Interviewer: What is the target?

Designer: It is a sigma-70 family RNA polymerase sigma factor from Chitinophaga, or possibly one domain of it. The site is mostly helical, with hydrophobic patches among lysines and arginines.

Interviewer: Here is the target sequence: MFYKKMEAATFETIYRQKYEVFCIAAYAILGNREDAKDIVINLFADIWEKREYYRIDDIERYMWTSVKNRCFNHLTKKAFQEVRQLDYQLTLRDYVLPEVYSREVKEMLTHAVNEMPPQRLQVFTSIYLDDKKYQETANNMGISINSVKTHMKLALKHLRVRLLENF

And the starting minibinder, 65 residues with three helices: MVSFSEDDAIFELLLALVIKTDEDSDDDDIEKLVDLAKEYKKELKKIDDPSPEEILNLKFKIAFN

Modelled complex:
Amino acid sequence: MFYKKMEAATFETIYRQKYEVFCIAAYAILGNREDAKDIVINLFADIWEKREYYRIDDIERYMWTSVKNRCFNHLTKKAFQEVRQLDYQLTLRDYVLPEVYSREVKEMLTHAVNEMPPQRLQVFTSIYLDDKKYQETANNMGISINSVKTHMKLALKHLRVRLLENF
Amino acid sequence: MVSFSEDDAIFELLLALVIKTDEDSDDDDIEKLVDLAKEYKKELKKIDDPSPEEILNLKFKIAFN
């Protein structure tokens, strides 16, 4: 798409369709809502500013790669700054990223998982936590494999909806 | 009642799985992504104290597959 100069209407359409999805992806990686928004807003601003100078065949793939790289750089920079604040008693090699940001996201999704109807929670637990196969789960629960597939799809959709609502 | 323990890579990979699956994902796509996440779960369990970079790489492989 950057192969040609991007029109303002095309950029606005991409922004409206993808802003929330990219924010959720960044939030899932960073565990911090405001940092996620900053990453994505700055990405869109950079794309718009440089729209006449870039040639990109697949803008969406480019944006996913950029979100990944920006999130990684953000975590690396944050870890380096925190080592500096802990002063002489730690080295960078001994630094462990704080789990505080993951804890907030973990608590939210834990609540969302436990909100599921009992049969759906049982399917999710069997497949993802207990590493059972879909057919094995169907057999153990006395339901069809199509029911297992539907429960798993709806479980993941429920969790995605909860991430969106808290963003 | 399900509880994710702290430092549980299972939770981090679930998060990446939830991000990758959308309303357009069909049942076959979802099952493949679930199997991939379970595979990476096993890889993380083999690593004593995985680095932040190792965890982030696996999350990215799911989220951007």

How are mutants judged?

Designer: All structures and effects come from computation, with nothing measured by experiment. Each binder mutant is compared with the current lead, the best design so far.

Interviewer: What's the verdict on T21V? This loop threonine touches target L156, and its backbone hydrogen-bonds to target R160.

Designer: Favorable: predicted binding improves, making this the current lead. Valine keeps the L156 contact but loses the hydrogen bond. A nonpolar side chain may suit that leucine neighbor.

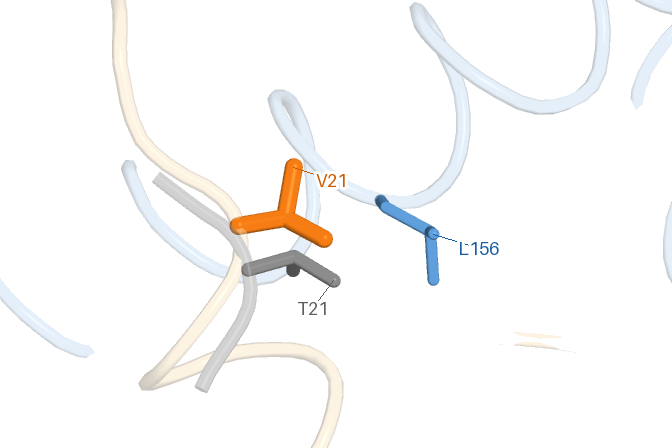
T21V beside target L156, with the old side chain gray, the new one orange and target residues blue. These views use one predicted model apiece and draw its polar contacts as dashes; the text goes by what most predictions agree on, which may be fewer bonds.

Interviewer: Imagine changing only P52S, where helix 3 grazes target F72 and R93. How would modelled affinity compare?

Designer: Predicted affinity is comparable, so the lead stays. Serine only brushes target L97 and P98, suggesting that neither residue contributes much.

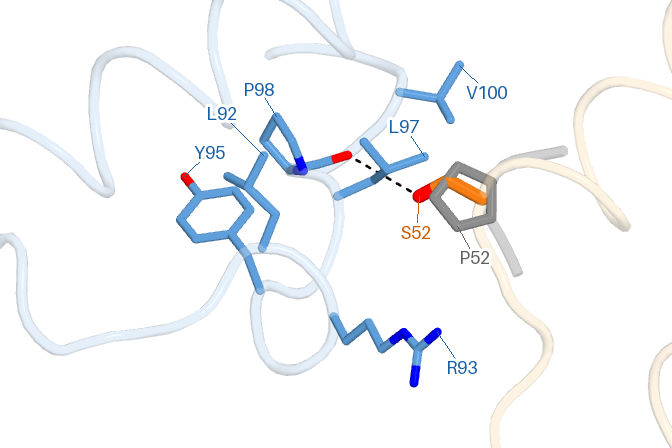
P52S near target R93, L97 and P98.

Interviewer: Does E6G+L14A+F64A strengthen computed binding? Binder E6 has no steady partner, L14 sits against target F124, Y128 and L159, and F64 against target W64.

Designer: No, predicted binding weakens greatly. Glycine stays out of contact, and both alanines hardly reach the target. Lost hydrophobic packing is the likely cause, though the mutations' effects can't be separated.

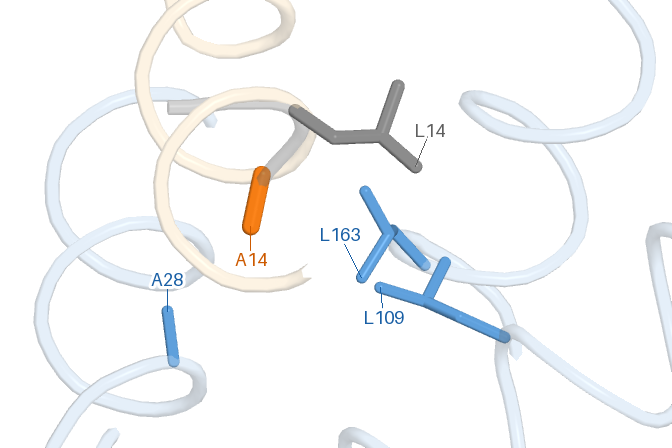
L14A near target A28, L109 and L163, with the old binder laid onto the new pose.

Interviewer: Does F4H+E12L+L15S retain, exceed or fall short of the lead's modelled binding? Binder F4 touches target K106, T110 and V113, E12 has no steady contact, and L15 nestles among target A28, V105, L109 and L163.

Designer: It falls short in the prediction. The new leucine reaches target Y101, but histidine disengages and serine only skims the pocket. Two more polar residues probably give up more packing than the leucine adds.

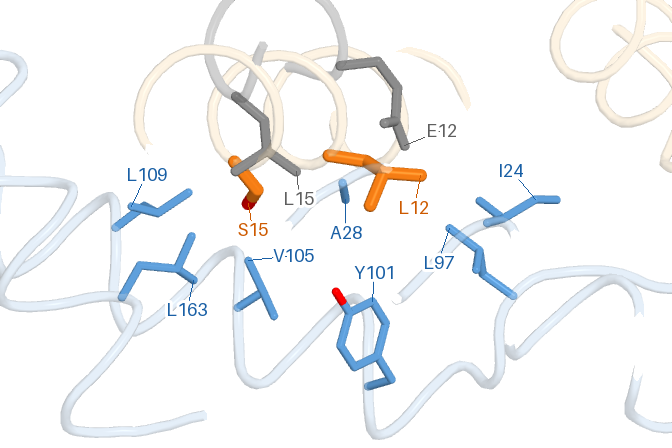
L15S and E12L with target A28, Y101, V105, L109 and L163.

Interviewer: What's the verdict on F11L+I19T+E31D+F60W? On the target, the first position touches V105, K106 and L109, the second I24, A25 and R160, the third Y134, and the fourth I29 and K68.

Designer: Unfavorable, with far weaker predicted binding. Aspartate pairs with target K149, and threonine and tryptophan meet target W64. But leucine leaves target V105 and L109, and binder L14 loses target Y128, so helix 1 seems less well seated.

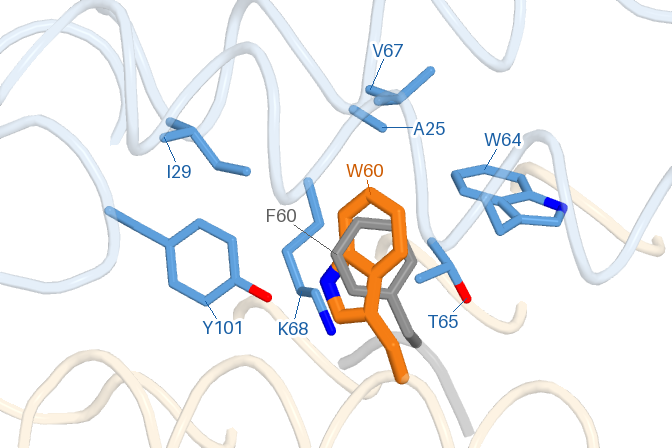
F60W among target I29, W64, V67 and K68.

Interviewer: Picture L14H+E31L+N57V+F60L. Binder L14 lies against target F124, Y128 and L159, and E31 against target Y134. Binder N57 hydrogen-bonds to target K68, while F60 touches target I29 and K68. How would computed affinity compare?

Designer: It is predicted to be far lower. Binder L31 adds target K149 and M152, but histidine keeps only Y128, and positions 57 and 60 disengage. Weakened anchoring on two helices is a plausible explanation.

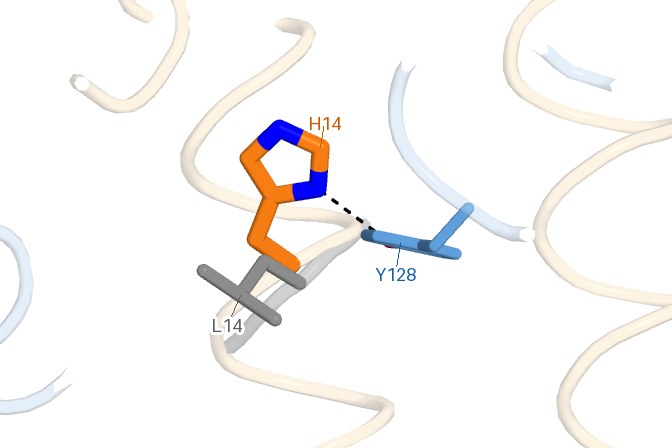
L14H beside target Y128, with the old binder laid onto the new pose.

Interviewer: Is I10T+V34T+L56I+F64E predicted to bring stronger binding? Binder I10 touches target Y128, V34 meets target M152, L56 lies against target I29, K68 and F72, and F64 against target W64.

Designer: Yes, predicted binding is stronger, and all four mutations carry forward. Binder T10 keeps Y128, T34 makes only light contact, and I56 adds target V100. Glutamate rests against target R61 and hydrogen-bonds to target T65. That polar edge may welcome an acid, but no single mutation can take the credit.

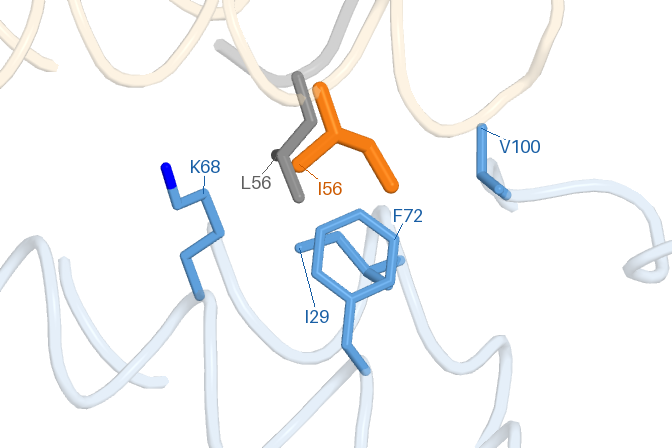
L56I with target I29, K68, F72 and V100.

Interviewer: Does F4Y+D27E+A63L match, exceed or trail this lead? Binder F4 contacts target K106, T110 and V113, D27 touches target K149 and salt-bridges to target K153, and A63 meets target W64.

Designer: It exceeds the lead's predicted binding and replaces it. Tyrosine lies against K106 and T110, and leucine against W64. Glutamate keeps the salt bridge and adds a hydrogen bond to target T150. Longer side chains may fit these surfaces more closely, though none is tested alone.

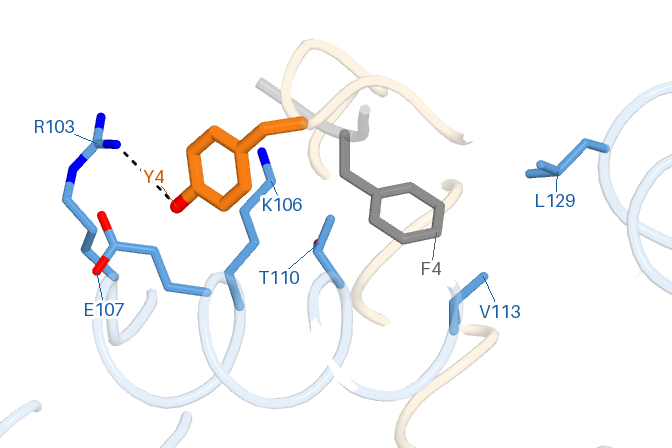
F4Y near target K106, T110 and V113.

Interviewer: What's the verdict on A9F+L17A+E27L+E64P? Binder A9 grazes target Y128, and L17 touches target Y128 and L156. The glutamates hold the polar contacts just described.

Designer: Unfavorable: modelled binding is much weaker, and the pose shifts. Phenylalanine and proline find no steady partner, and alanine loses Y128. Leucine still touches target K149 and K153, but cannot form glutamate's bonds. These losses probably add up.

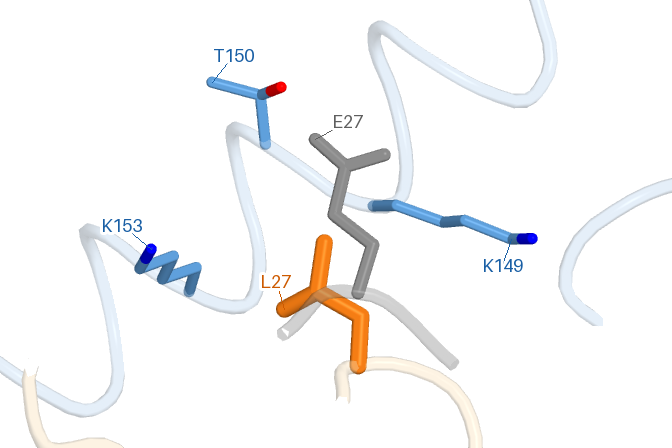
E27L beside target K149, T150 and K153.

Interviewer: Imagine V21T+S25T+E27D+S51T. Binder V21 contacts target L156, K157 and R160, and S25's backbone bonds to that K157. Binder E27 engages target K149, T150 and K153, while S51 skims target Y101. How would predicted affinity compare?

Designer: Computed affinity is roughly unchanged, so the lead stands. The hydrogen bonds from positions 25 and 27 go, but aspartate keeps the K153 salt bridge, which may matter more than length. Two earlier mutations are reversed here, so neither looks essential in this setting.

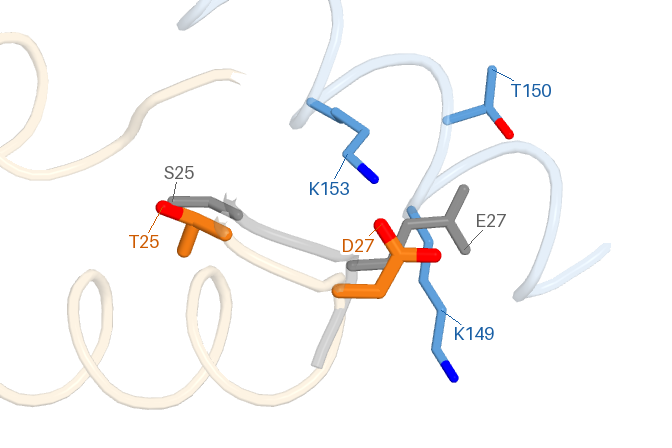
E27D and S25T with target K149, T150 and K153.

Interviewer: Is I19L expected to strengthen binding? The isoleucine touches target V21, A25, W64 and L163, with a backbone bond to target R160.

Designer: No, predicted binding matches the lead, which keeps isoleucine. Leucine trades W64 and L163 for target I24 and preserves the bond. This patch apparently accepts either hydrophobic shape.

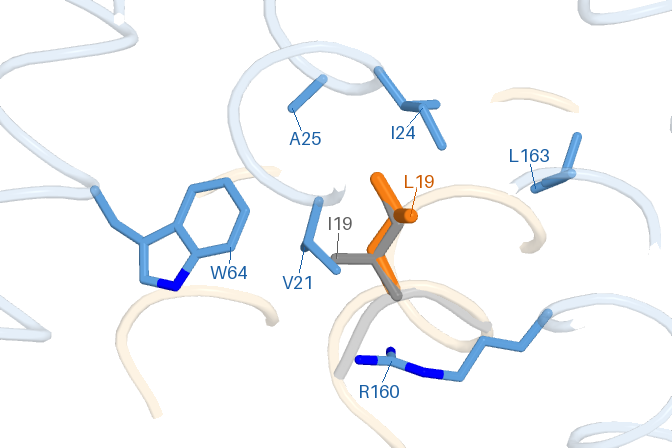
I19L among target V21, I24, A25, W64, R160 and L163.

Interviewer: Does D8P+I19L+K59S retain, exceed or fall short of the lead's computed binding? Besides that same isoleucine, it replaces D8, which touches target Y101 and pairs with target K106, and K59, which brushes target A25, A28 and I29.

Designer: It retains predicted binding but isn't adopted. Proline keeps Y101, leucine behaves as before, and serine has no steady contact. The K106 salt bridge seems dispensable here.

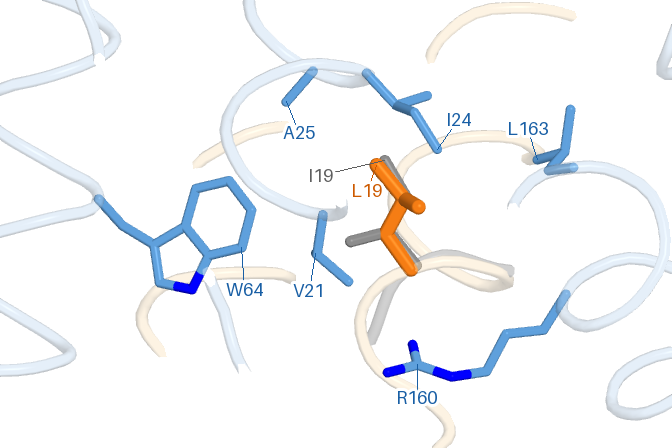
I19L in the combined mutant, near target V21, I24, A25 and R160.

Interviewer: What's the verdict on D24N+D49K+P52S? Neither loop aspartate has a steady partner, and the proline now rests on target V100.

Designer: Neutral. Predicted binding is about the same, and the lead stays. Both loop positions remain unengaged, while serine hydrogen-bonds to the backbone of target P98 and V100. Those bonds may merely replace bonds to water.

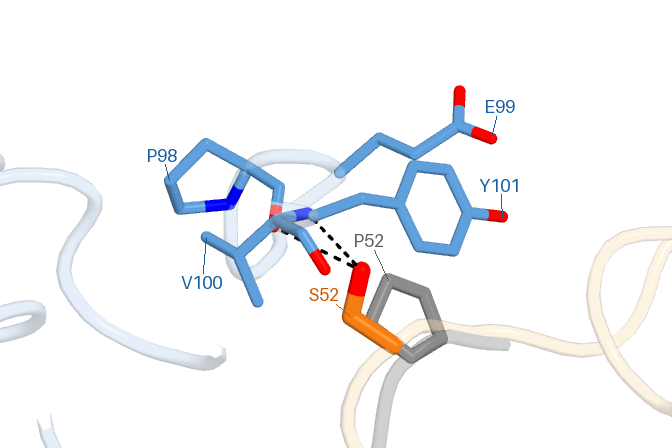
P52S beside target P98, E99, V100 and Y101.

Interviewer: Suppose only D28P changes, where helix 2 lightly touches target K149. How would modelled affinity compare?

Designer: Expected affinity is far lower. Proline makes no steady contact, and distant packing changes, with binder V2 losing target V113 and L129. Local contacts don't explain so large a drop. Proline lacks a backbone amide hydrogen and may distort helix 2.

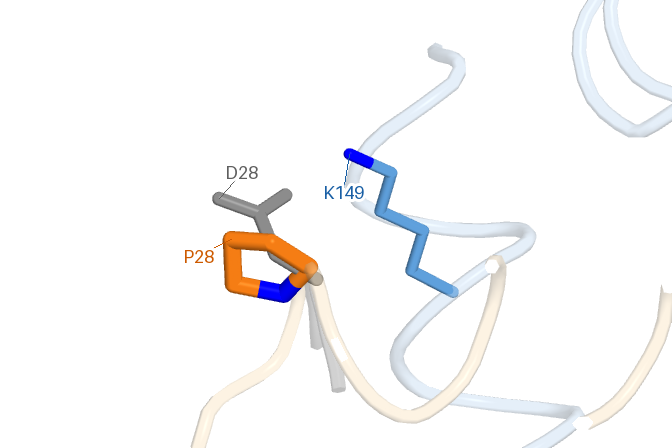
D28P near target K149.

Interviewer: Is D22N+F60E+L63M+E64D expected to give stronger binding? Binder D22 grazes target K18, K157 and R160, and F60 sits among target I29, W64, V67 and K68. Binder L63 meets target W64, and E64 meets target R61 and T65.

Designer: No, predicted binding weakens sharply. Asparagine stays peripheral and methionine disengages. The new acids form salt bridges with K68 and R61, but position 60 loses I29 and V67. Charge pairing apparently cannot replace that hydrophobic packing.

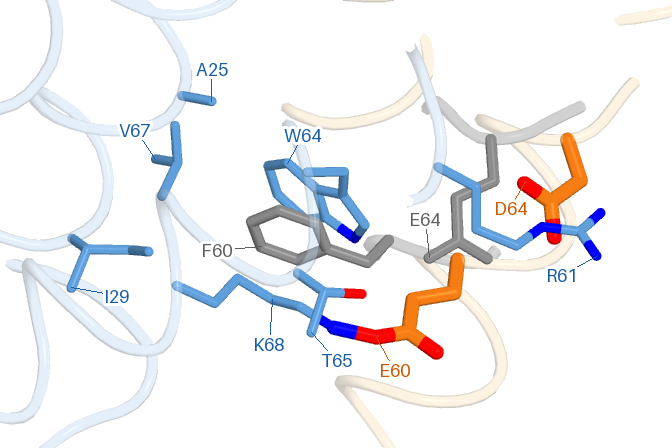
F60E and E64D with target I29, R61, W64, V67 and K68.

Interviewer: Does K38E+P52A+L63R+E64I match, exceed or trail the lead? Binder K38 bonds to the backbone of target I127 and K132, beside target D131. The others touch target V100, W64, and R61 with T65, respectively.

Designer: It trails far behind in predicted binding. Glutamate pairs with target K133, but loses the backbone bonds and sits near the negative D131. Arginine keeps W64, while alanine and isoleucine make only glancing contact. Repulsion and lost hydrogen bonds probably both contribute.

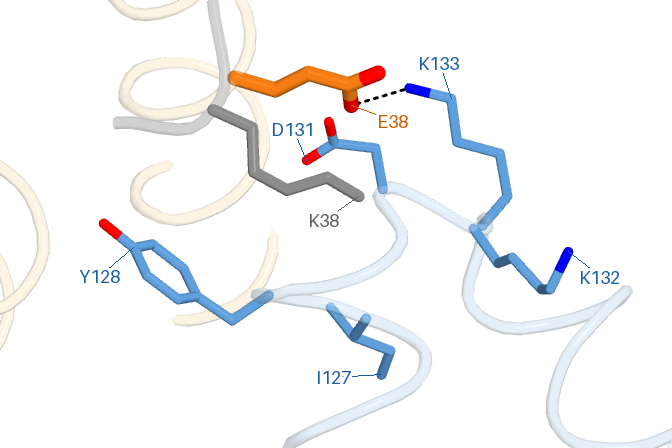
K38E beside target I127, D131, K132 and K133.

Interviewer: Which design comes out best overall?

Designer: The one carrying F4Y+I10T+T21V+D27E+V34T+L56I+A63L+F64E. Its predicted binding is far better than the starting design's, and its interface is modelled with confidence.

Its sequence is: MVSYSEDDATFELLLALVIKVDEDSDEDDIEKLTDLAKEYKKELKKIDDPSPEEIINLKFKILEN

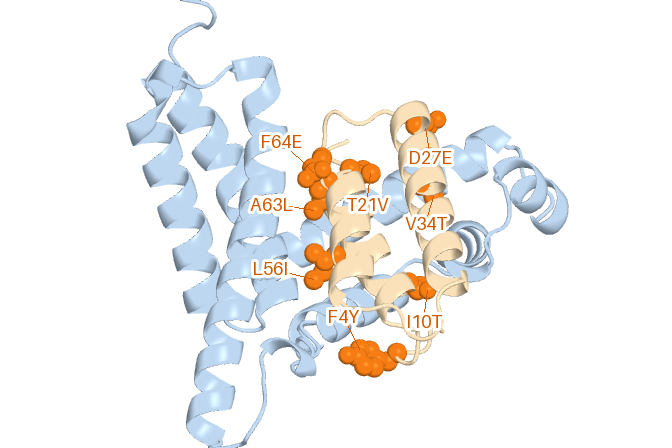
The final complex, with the target pale blue, the binder pale orange and side chains that differ from the start as orange spheres.

Interviewer: What does this target want from a binder?

Designer: The predictions favor a hydrophobic face on helix 1, with binder F11, L14, L15, L17 and I19 covering target V105, L109, F124, Y128, L156 and L163. Leucine also serves at 19. They favor an aromatic at binder position 4, and I56, F60 and L63 against the target patch around I29, W64 and F72.

Around that core, they favor an acid at binder position 27 for target K153, lysine at 38 near target D131, and glutamate at 64 beside target R61 and T65. Most of these preferences are inferred from combined mutations. The predictions argue against small or polar replacements in the hydrophobic core, an acid facing target D131, and proline at binder position 28.